User: How does this 94-residue minibinder sit on its target, a sulfurtransferase TusA family protein from Vibrio?

Target: MELNLQAYRCPSAMTQARLAITMAHSSNESLWLHSIEPMLEHHIKAYLASEYPNATLTVFMAKEITEAMQDEWLSDDSLFDEDDLDGATVQCLYCISCR

Starting design: SPNMSSEELKQLMIEYLEEVVEELKEMREKGEPPEDPEEREDYELAAQAWPIALAEVRGEKGDISGLHDRIYELLTPEQFEGAQRMQAVLAARQ

The two are predicted to dock like this:
Amino acid sequence: MELNLQAYRCPSAMTQARLAITMAHSSNESLWLHSIEPMLEHHIKAYLASEYPNATLTVFMAKEITEAMQDEWLSDDSLFDEDDLDGATVQCLYCISCR
Amino acid sequence: SPNMSSEELKQLMIEYLEEVVEELKEMREKGEPPEDPEEREDYELAAQAWPIALAEVRGEKGDISGLHDRIYELLTPEQFEGAQRMQAVLAARQ
Repeated sequence: MELNLQAYRCPSAMTQARLAITMAHSSNESLWLHSIEPMLEHHIKAYLASEYPNATLTVFMAKEITEAMQDEWLSDDSLFDEDDLDGATVQCLYCISCR
Repeated sequence: SPNMSSEELKQLMIEYLEEVVEELKEMREKGEPPEDPEEREDYELAAQAWPIALAEVRGEKGDISGLHDRIYELLTPEQFEGAQRMQAVLAARQ
């Protein structure tokens, strides 16, 4: 299961992540999440510790968001407003799996 | 829609891994590996790990759900953790 949350900020990013985690867990699938939300890792870890203690979160890739990347995202076929990028410094690819 | 296709995710992973592998090569060619002994160890671990991960992602033919587990099985915990720490160092060097 794969989910691009790149255009989502909290609280809606975490709402989408919870729904996806519930679906992936019920289907016995790994969940890949792409996000720029800085608090998402912390919120997912807390949620898994509470509801799915055997599930693991791995930060597979993390890349700094450069000014050139921001300019590209805002200039072309933007799903982003400038406010969507506020406070976002790293884009991450997470994997959530039950072992 | 927020869903990412398997092909989009594969391409995202390839782009990240290619960029990182190229950056590590450039550091070596320019004589600029980290001077700090612990960061240098992480550099060497990342230089071993990320080409392996890249080869695994490139070889994947449409079932990425098990890809994390396969990469994890091919790398030692030290390689994976060192590669992740080195990623943070590379991000700071822009």

Expert: It lies across the target's strands. In the binder's opening loop, P2 pairs backbones with target N4, and M4 rests against target N4 and H34. From helix 1, L9, L12, M13 and Y16 cover a patch including target W32, H34, F60, M61 and L93, while E19 forms a salt bridge with target K63. Helix 3 sets H68 against target W32, T58 and C95, I71 against target F60, and D69 opposite target R99. From helix 4, Q84 and Q87 hydrogen-bond to the target's backbone.

All structures and binding changes here are computed, not measured.

User: What happens with I64N and H68W?

Expert: This design is predicted to bind worse than the start, which remains the incumbent. H68 hydrogen-bonds to target T58, while I64 only grazes target E2 and W32. Tryptophan may be too bulky here, but there is no reliable pose, and either replacement could be responsible.

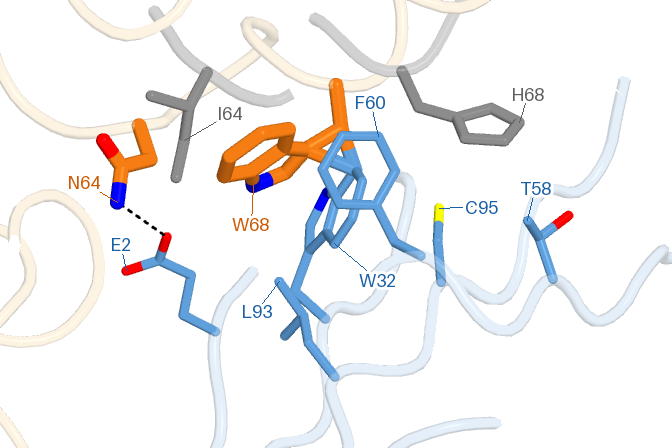
H68W and I64N near target W32, T58 and C95, with old side chains gray, new ones orange and target residues blue. In every panel, a dashed line is a polar contact in that particular model; some don't hold up in repeat predictions, and the text doesn't count them.

User: What about M4F with Y16F?

Expert: The pair is predicted to diminish binding. In the incumbent, M4 touches target N4 and H34, and Y16 touches target M61 and K63. One replacement stiffens a flexible side chain and the other removes a hydroxyl, but the new complex is too uncertain to show which matters.

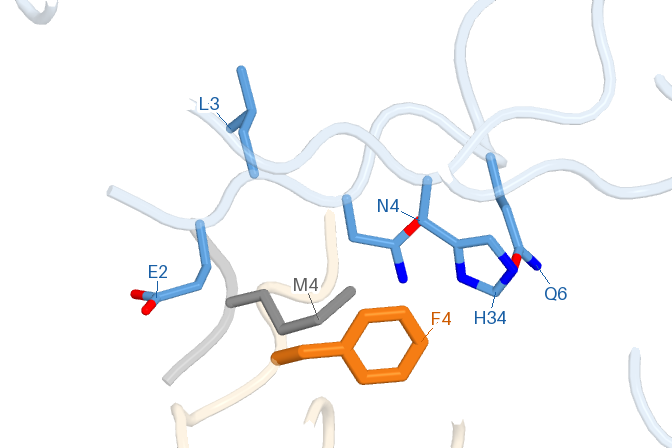
M4F beside target L3, N4 and H34.

User: And I64P with A91L?

Expert: This design is predicted to bind far better and becomes the incumbent. On helix 4, A91 hardly reaches target E64, whereas L91 nestles against target A62, K63 and V90. Loop position 64 stays at the margin, and binder M4 and L12 gain contacts with target L3 and L93, respectively. Leucine plausibly buries surface that alanine cannot reach, though proline may also contribute by stiffening its loop.

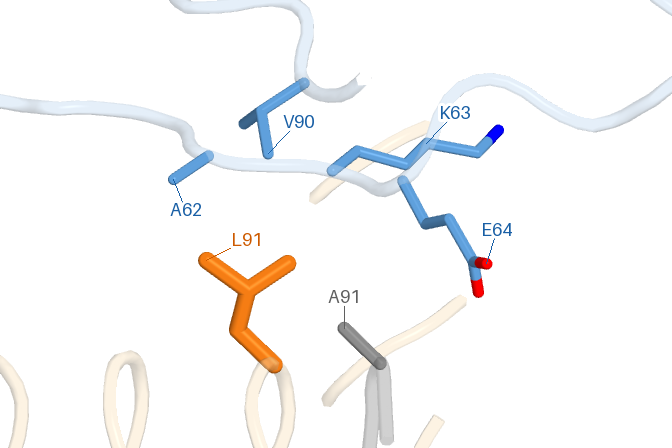
A91L with target A62, K63, E64 and V90.

User: How do L9N and L12Q fare?

Expert: They are predicted to diminish binding greatly. In the incumbent, these helix 1 leucines cover target W32, H34, M61 and L93 between them. The variant cannot be placed with confidence, but polar amides probably suit that largely hydrophobic patch poorly.

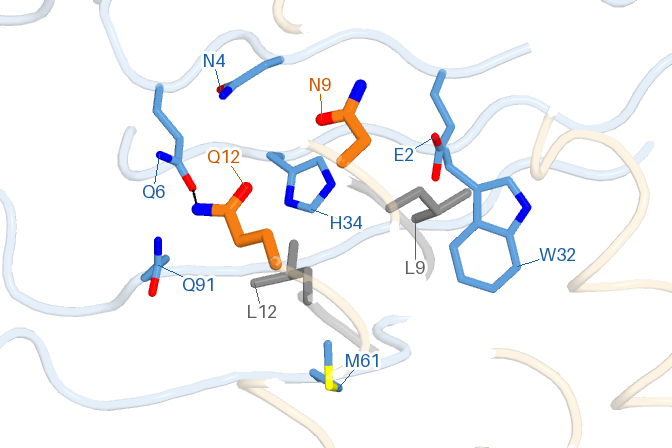
L9N and L12Q near target W32, H34 and M61.

User: What does Y16Q do alone?

Expert: It is predicted to bind much worse. Glutamine still touches target M61, as tyrosine does, but other contacts shift: binder L12 leaves target L93, and binder S65 and Q87 lose hydrogen bonds to target W32 and V59. The tyrosine may help seat the whole binder.

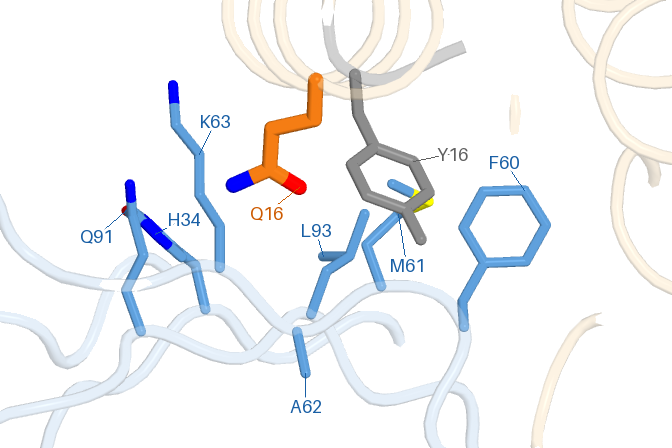
Y16Q among target F60, M61 and K63.

User: What about Y72K?

Expert: That replacement is predicted to boost binding, so it joins the incumbent. Y72, on helix 3, leans on target R99, while K72 finds no lasting partner, and binder Q87 loses its contact with target M61. These contacts do not explain the gain.

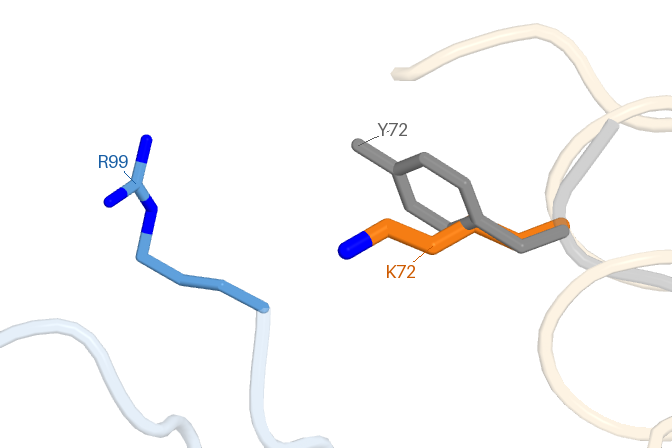
Y72K beside target R99.

User: And M13W with Q94H?

Expert: The design is predicted to bind far worse. M13 lies against target W32 and F60, and the terminal Q94 hydrogen-bonds to the backbone of target E64. No dependable pose emerges for the pair. Tryptophan could crowd the target's aromatic rings, but losing the glutamine could matter too.

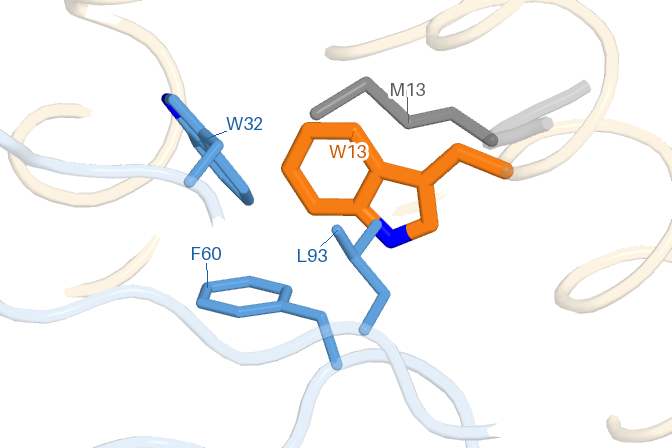
M13W with target W32, F60 and L93.

User: What follows from Y16F and L91F?

Expert: Much worse binding is predicted. F16 keeps target M61 and adds target F60, but F91 retains only target V90, giving up the leucine's contacts with target A62 and K63. Binder Q94 also loses its hydrogen bond to target E64. A flat ring may fit position 91 less well, although the missing tyrosine hydroxyl cannot be ruled out.

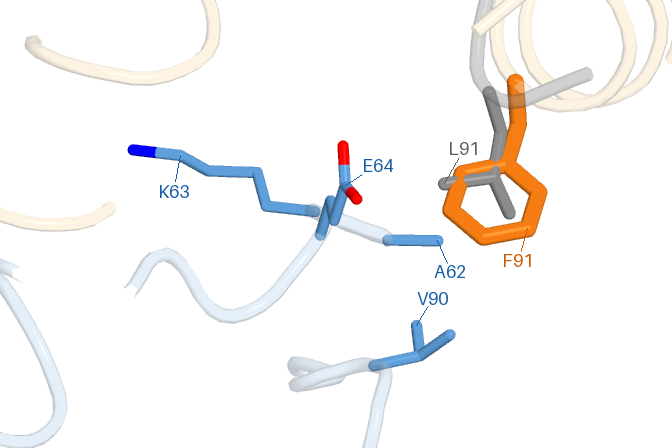
L91F near target A62, K63 and V90.

User: How about P2H with M4R?

Expert: Together they are predicted to diminish binding. The incumbent's P2 and M4 pair backbones with target N4 and E2, and also touch target L3, Y8 and H34. Histidine makes no stable contact, and arginine only brushes target E2 despite its opposite charge. The opening loop appears to lose its hold on the strand.

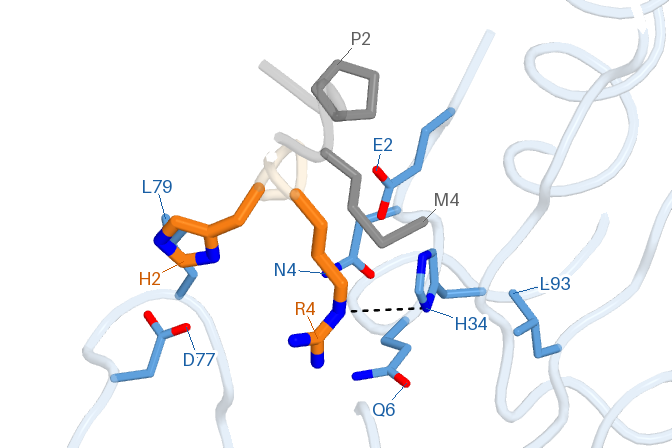
P2H and M4R near target E2, N4 and H34.

User: What about L12P and P64I?

Expert: This design is predicted to bind far worse. L12 touches target H34, M61 and L93, whereas P12 scarcely reaches that methionine. Binder M4 also loses its backbone bond to target E2. The restored I64 gains contacts with target E2 and W32, so the likelier cause is P12, since proline lacks the backbone NH that sustains a helix.

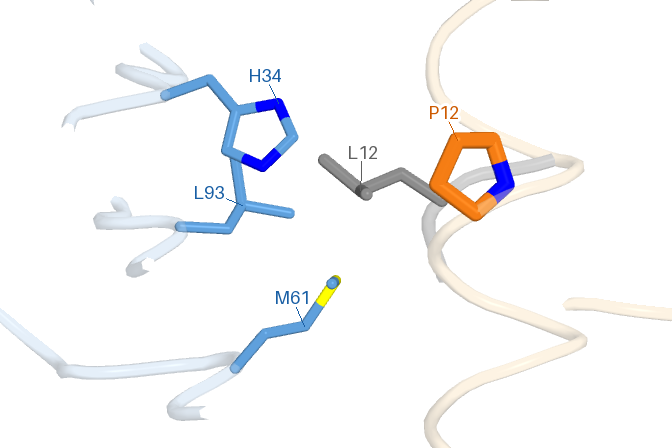
L12P with target H34, M61 and L93.

User: And Q87V?

Expert: Valine is predicted to diminish binding. It keeps the contact with target A62 and adds target M61, but cannot reproduce glutamine's hydrogen bond to the backbone of target V59. Binder Q84 loses its bond there too. The extra packing apparently does not compensate.

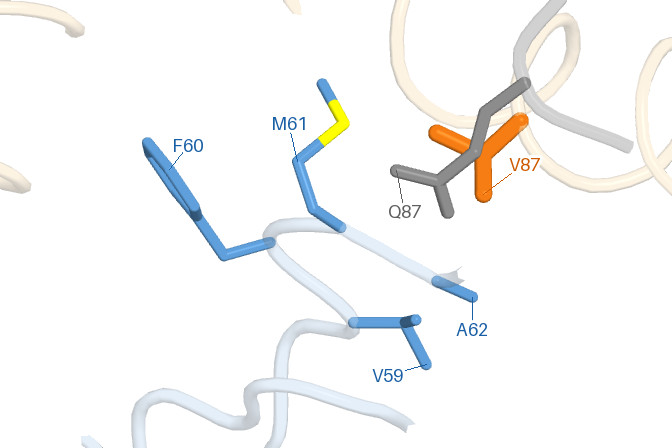
Q87V beside target V59, M61 and A62.

User: What does I71S do?

Expert: It is predicted to bind much worse. I71, on helix 3, presses against target F60, and the serine design has no trustworthy pose. A small polar side chain probably leaves that ring poorly covered, and may also loosen the helix.

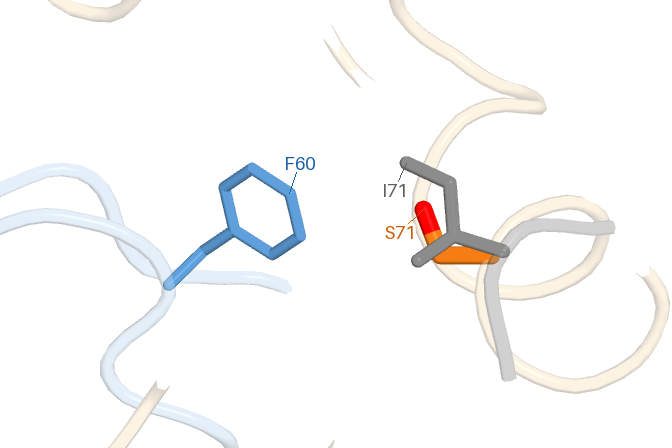
I71S next to target F60.

User: How does Q87N compare with the incumbent?

Expert: It is predicted to bind far worse. Asparagine keeps the amide but is one carbon shorter. It touches target M61 instead of A62 and makes no bond to target V59. Binder Q84 and H68 also lose hydrogen bonds, although binder Y16 gains some. Reach seems to matter as well as polarity.

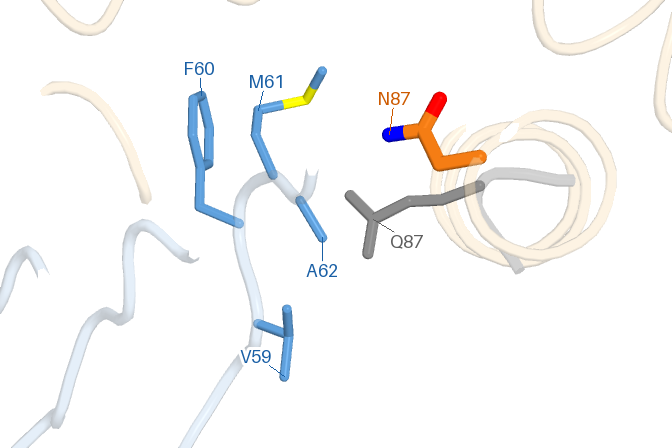
Q87N alongside target V59, F60, M61 and A62.

User: What about L9A?

Expert: This replacement is predicted to diminish binding sharply. L9 spans target E2, W32 and L93. The alanine design's placement is uncertain, but because alanine favors helices, lost hydrophobic packing is a likelier explanation than a broken helix.

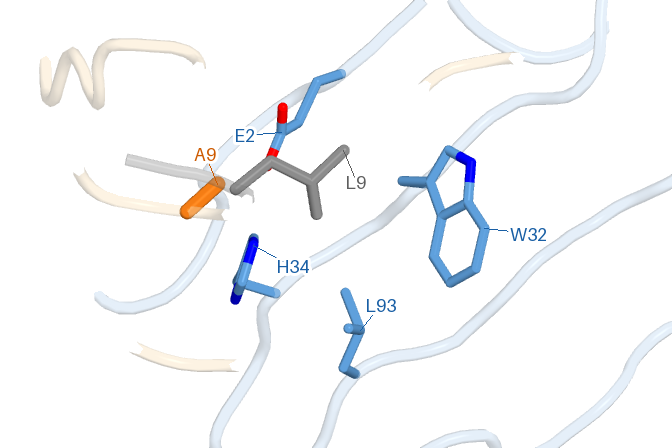
L9A with target E2, W32 and L93.

User: And L12V with Q87K?

Expert: The pair is predicted to bind far worse, with no clear pose. Valine may fall short of the target H34, M61 and L93 that leucine covers. Lysine puts a charge where glutamine bonds to the backbone of target V59. Their effects cannot be separated.

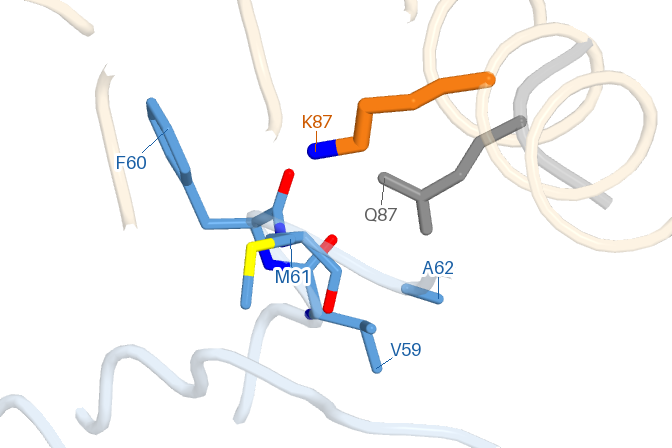
Q87K, laid onto the earlier design's pose, near target V59 and A62.

User: What happens with P2I and L9W?

Expert: They are predicted to diminish binding greatly. W9 keeps the leucine's partners and adds target L3 and H34, but binder M4 loses target L3 and E2, including its backbone bond. I2 still bonds to target N4, yet trades proline's packing for target L79. Either replacement may be displacing the opening loop.

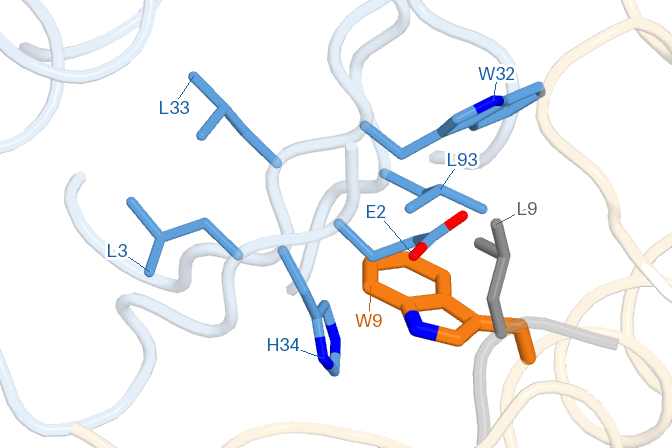
L9W among target L3, W32, H34 and L93.

User: How about S65N with H68M?

Expert: This design is predicted to bind better and becomes the incumbent. S65 bonds through its backbone to target W32, whereas N65 bonds to target S30 through both backbone and side chain. M68 gives up histidine's hydrogen bond to target T58, but keeps its packing and adds target F60. Binder K72 now bonds to that threonine. Both loop anchoring and fuller hydrophobic cover could help, and neither is isolated.

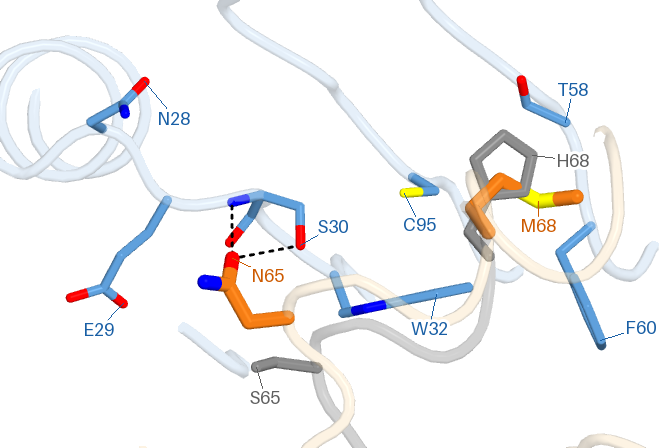
S65N and H68M near target S30, W32, T58 and F60.

User: And S6Y with Q87L?

Expert: Worse binding is predicted, so the incumbent stays. Position 6, on helix 1, only skims target E2 with either side chain. L87 rests on target M61 and A62 but lacks glutamine's bonds to the backbone of target V59 and F60. The resemblance to Q87V suggests the same cause, though S6Y may contribute.

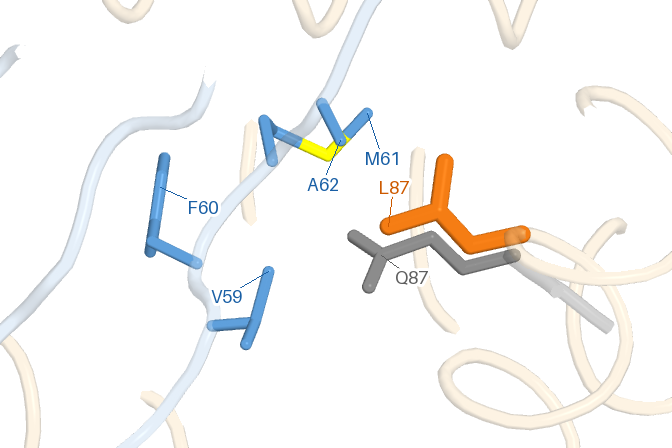
Q87L beside target V59, F60, M61 and A62.

User: Which design comes out best overall, and what does this target want?

Expert: The best carries I64P, S65N, H68M, Y72K and A91L, and is predicted to bind far better than the start, with a confidently modelled interface.

Its sequence: SPNMSSEELKQLMIEYLEEVVEELKEMREKGEPPEDPEEREDYELAAQAWPIALAEVRGEKGDPNGLMDRIKELLTPEQFEGAQRMQAVLLARQ

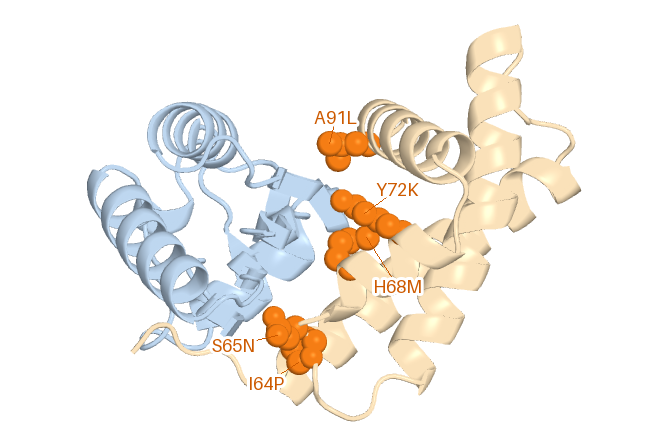
The whole final complex, with the target pale blue, the binder pale orange and side chains that differ from the start as orange spheres.

The predictions favor medium-sized hydrophobic side chains over the target's strands: binder L9, L12, M13 and M68 covering target W32, H34, F60, M61 and L93, supported by isoleucine at binder position 71 and tyrosine at 16. At one edge, they favor binder P2 and M4 pairing with the target's first strand. At the other, they favor binder L91 against target A62, K63 and V90, a gain seen together with binder P64.

Among polar binder positions, they favor glutamine at 87, which reaches the target's backbone, lysine at 72, and, alongside M68, asparagine at 65 facing target S30.

They disfavor shrinking the hydrophobic anchors or making them polar, and exchanging Q87 for a shorter or nonpolar side chain. Proline within helix 1 and large rings at binder positions 4, 9, 13, 68 and 91 also look unfavorable, although that evidence comes only from paired replacements.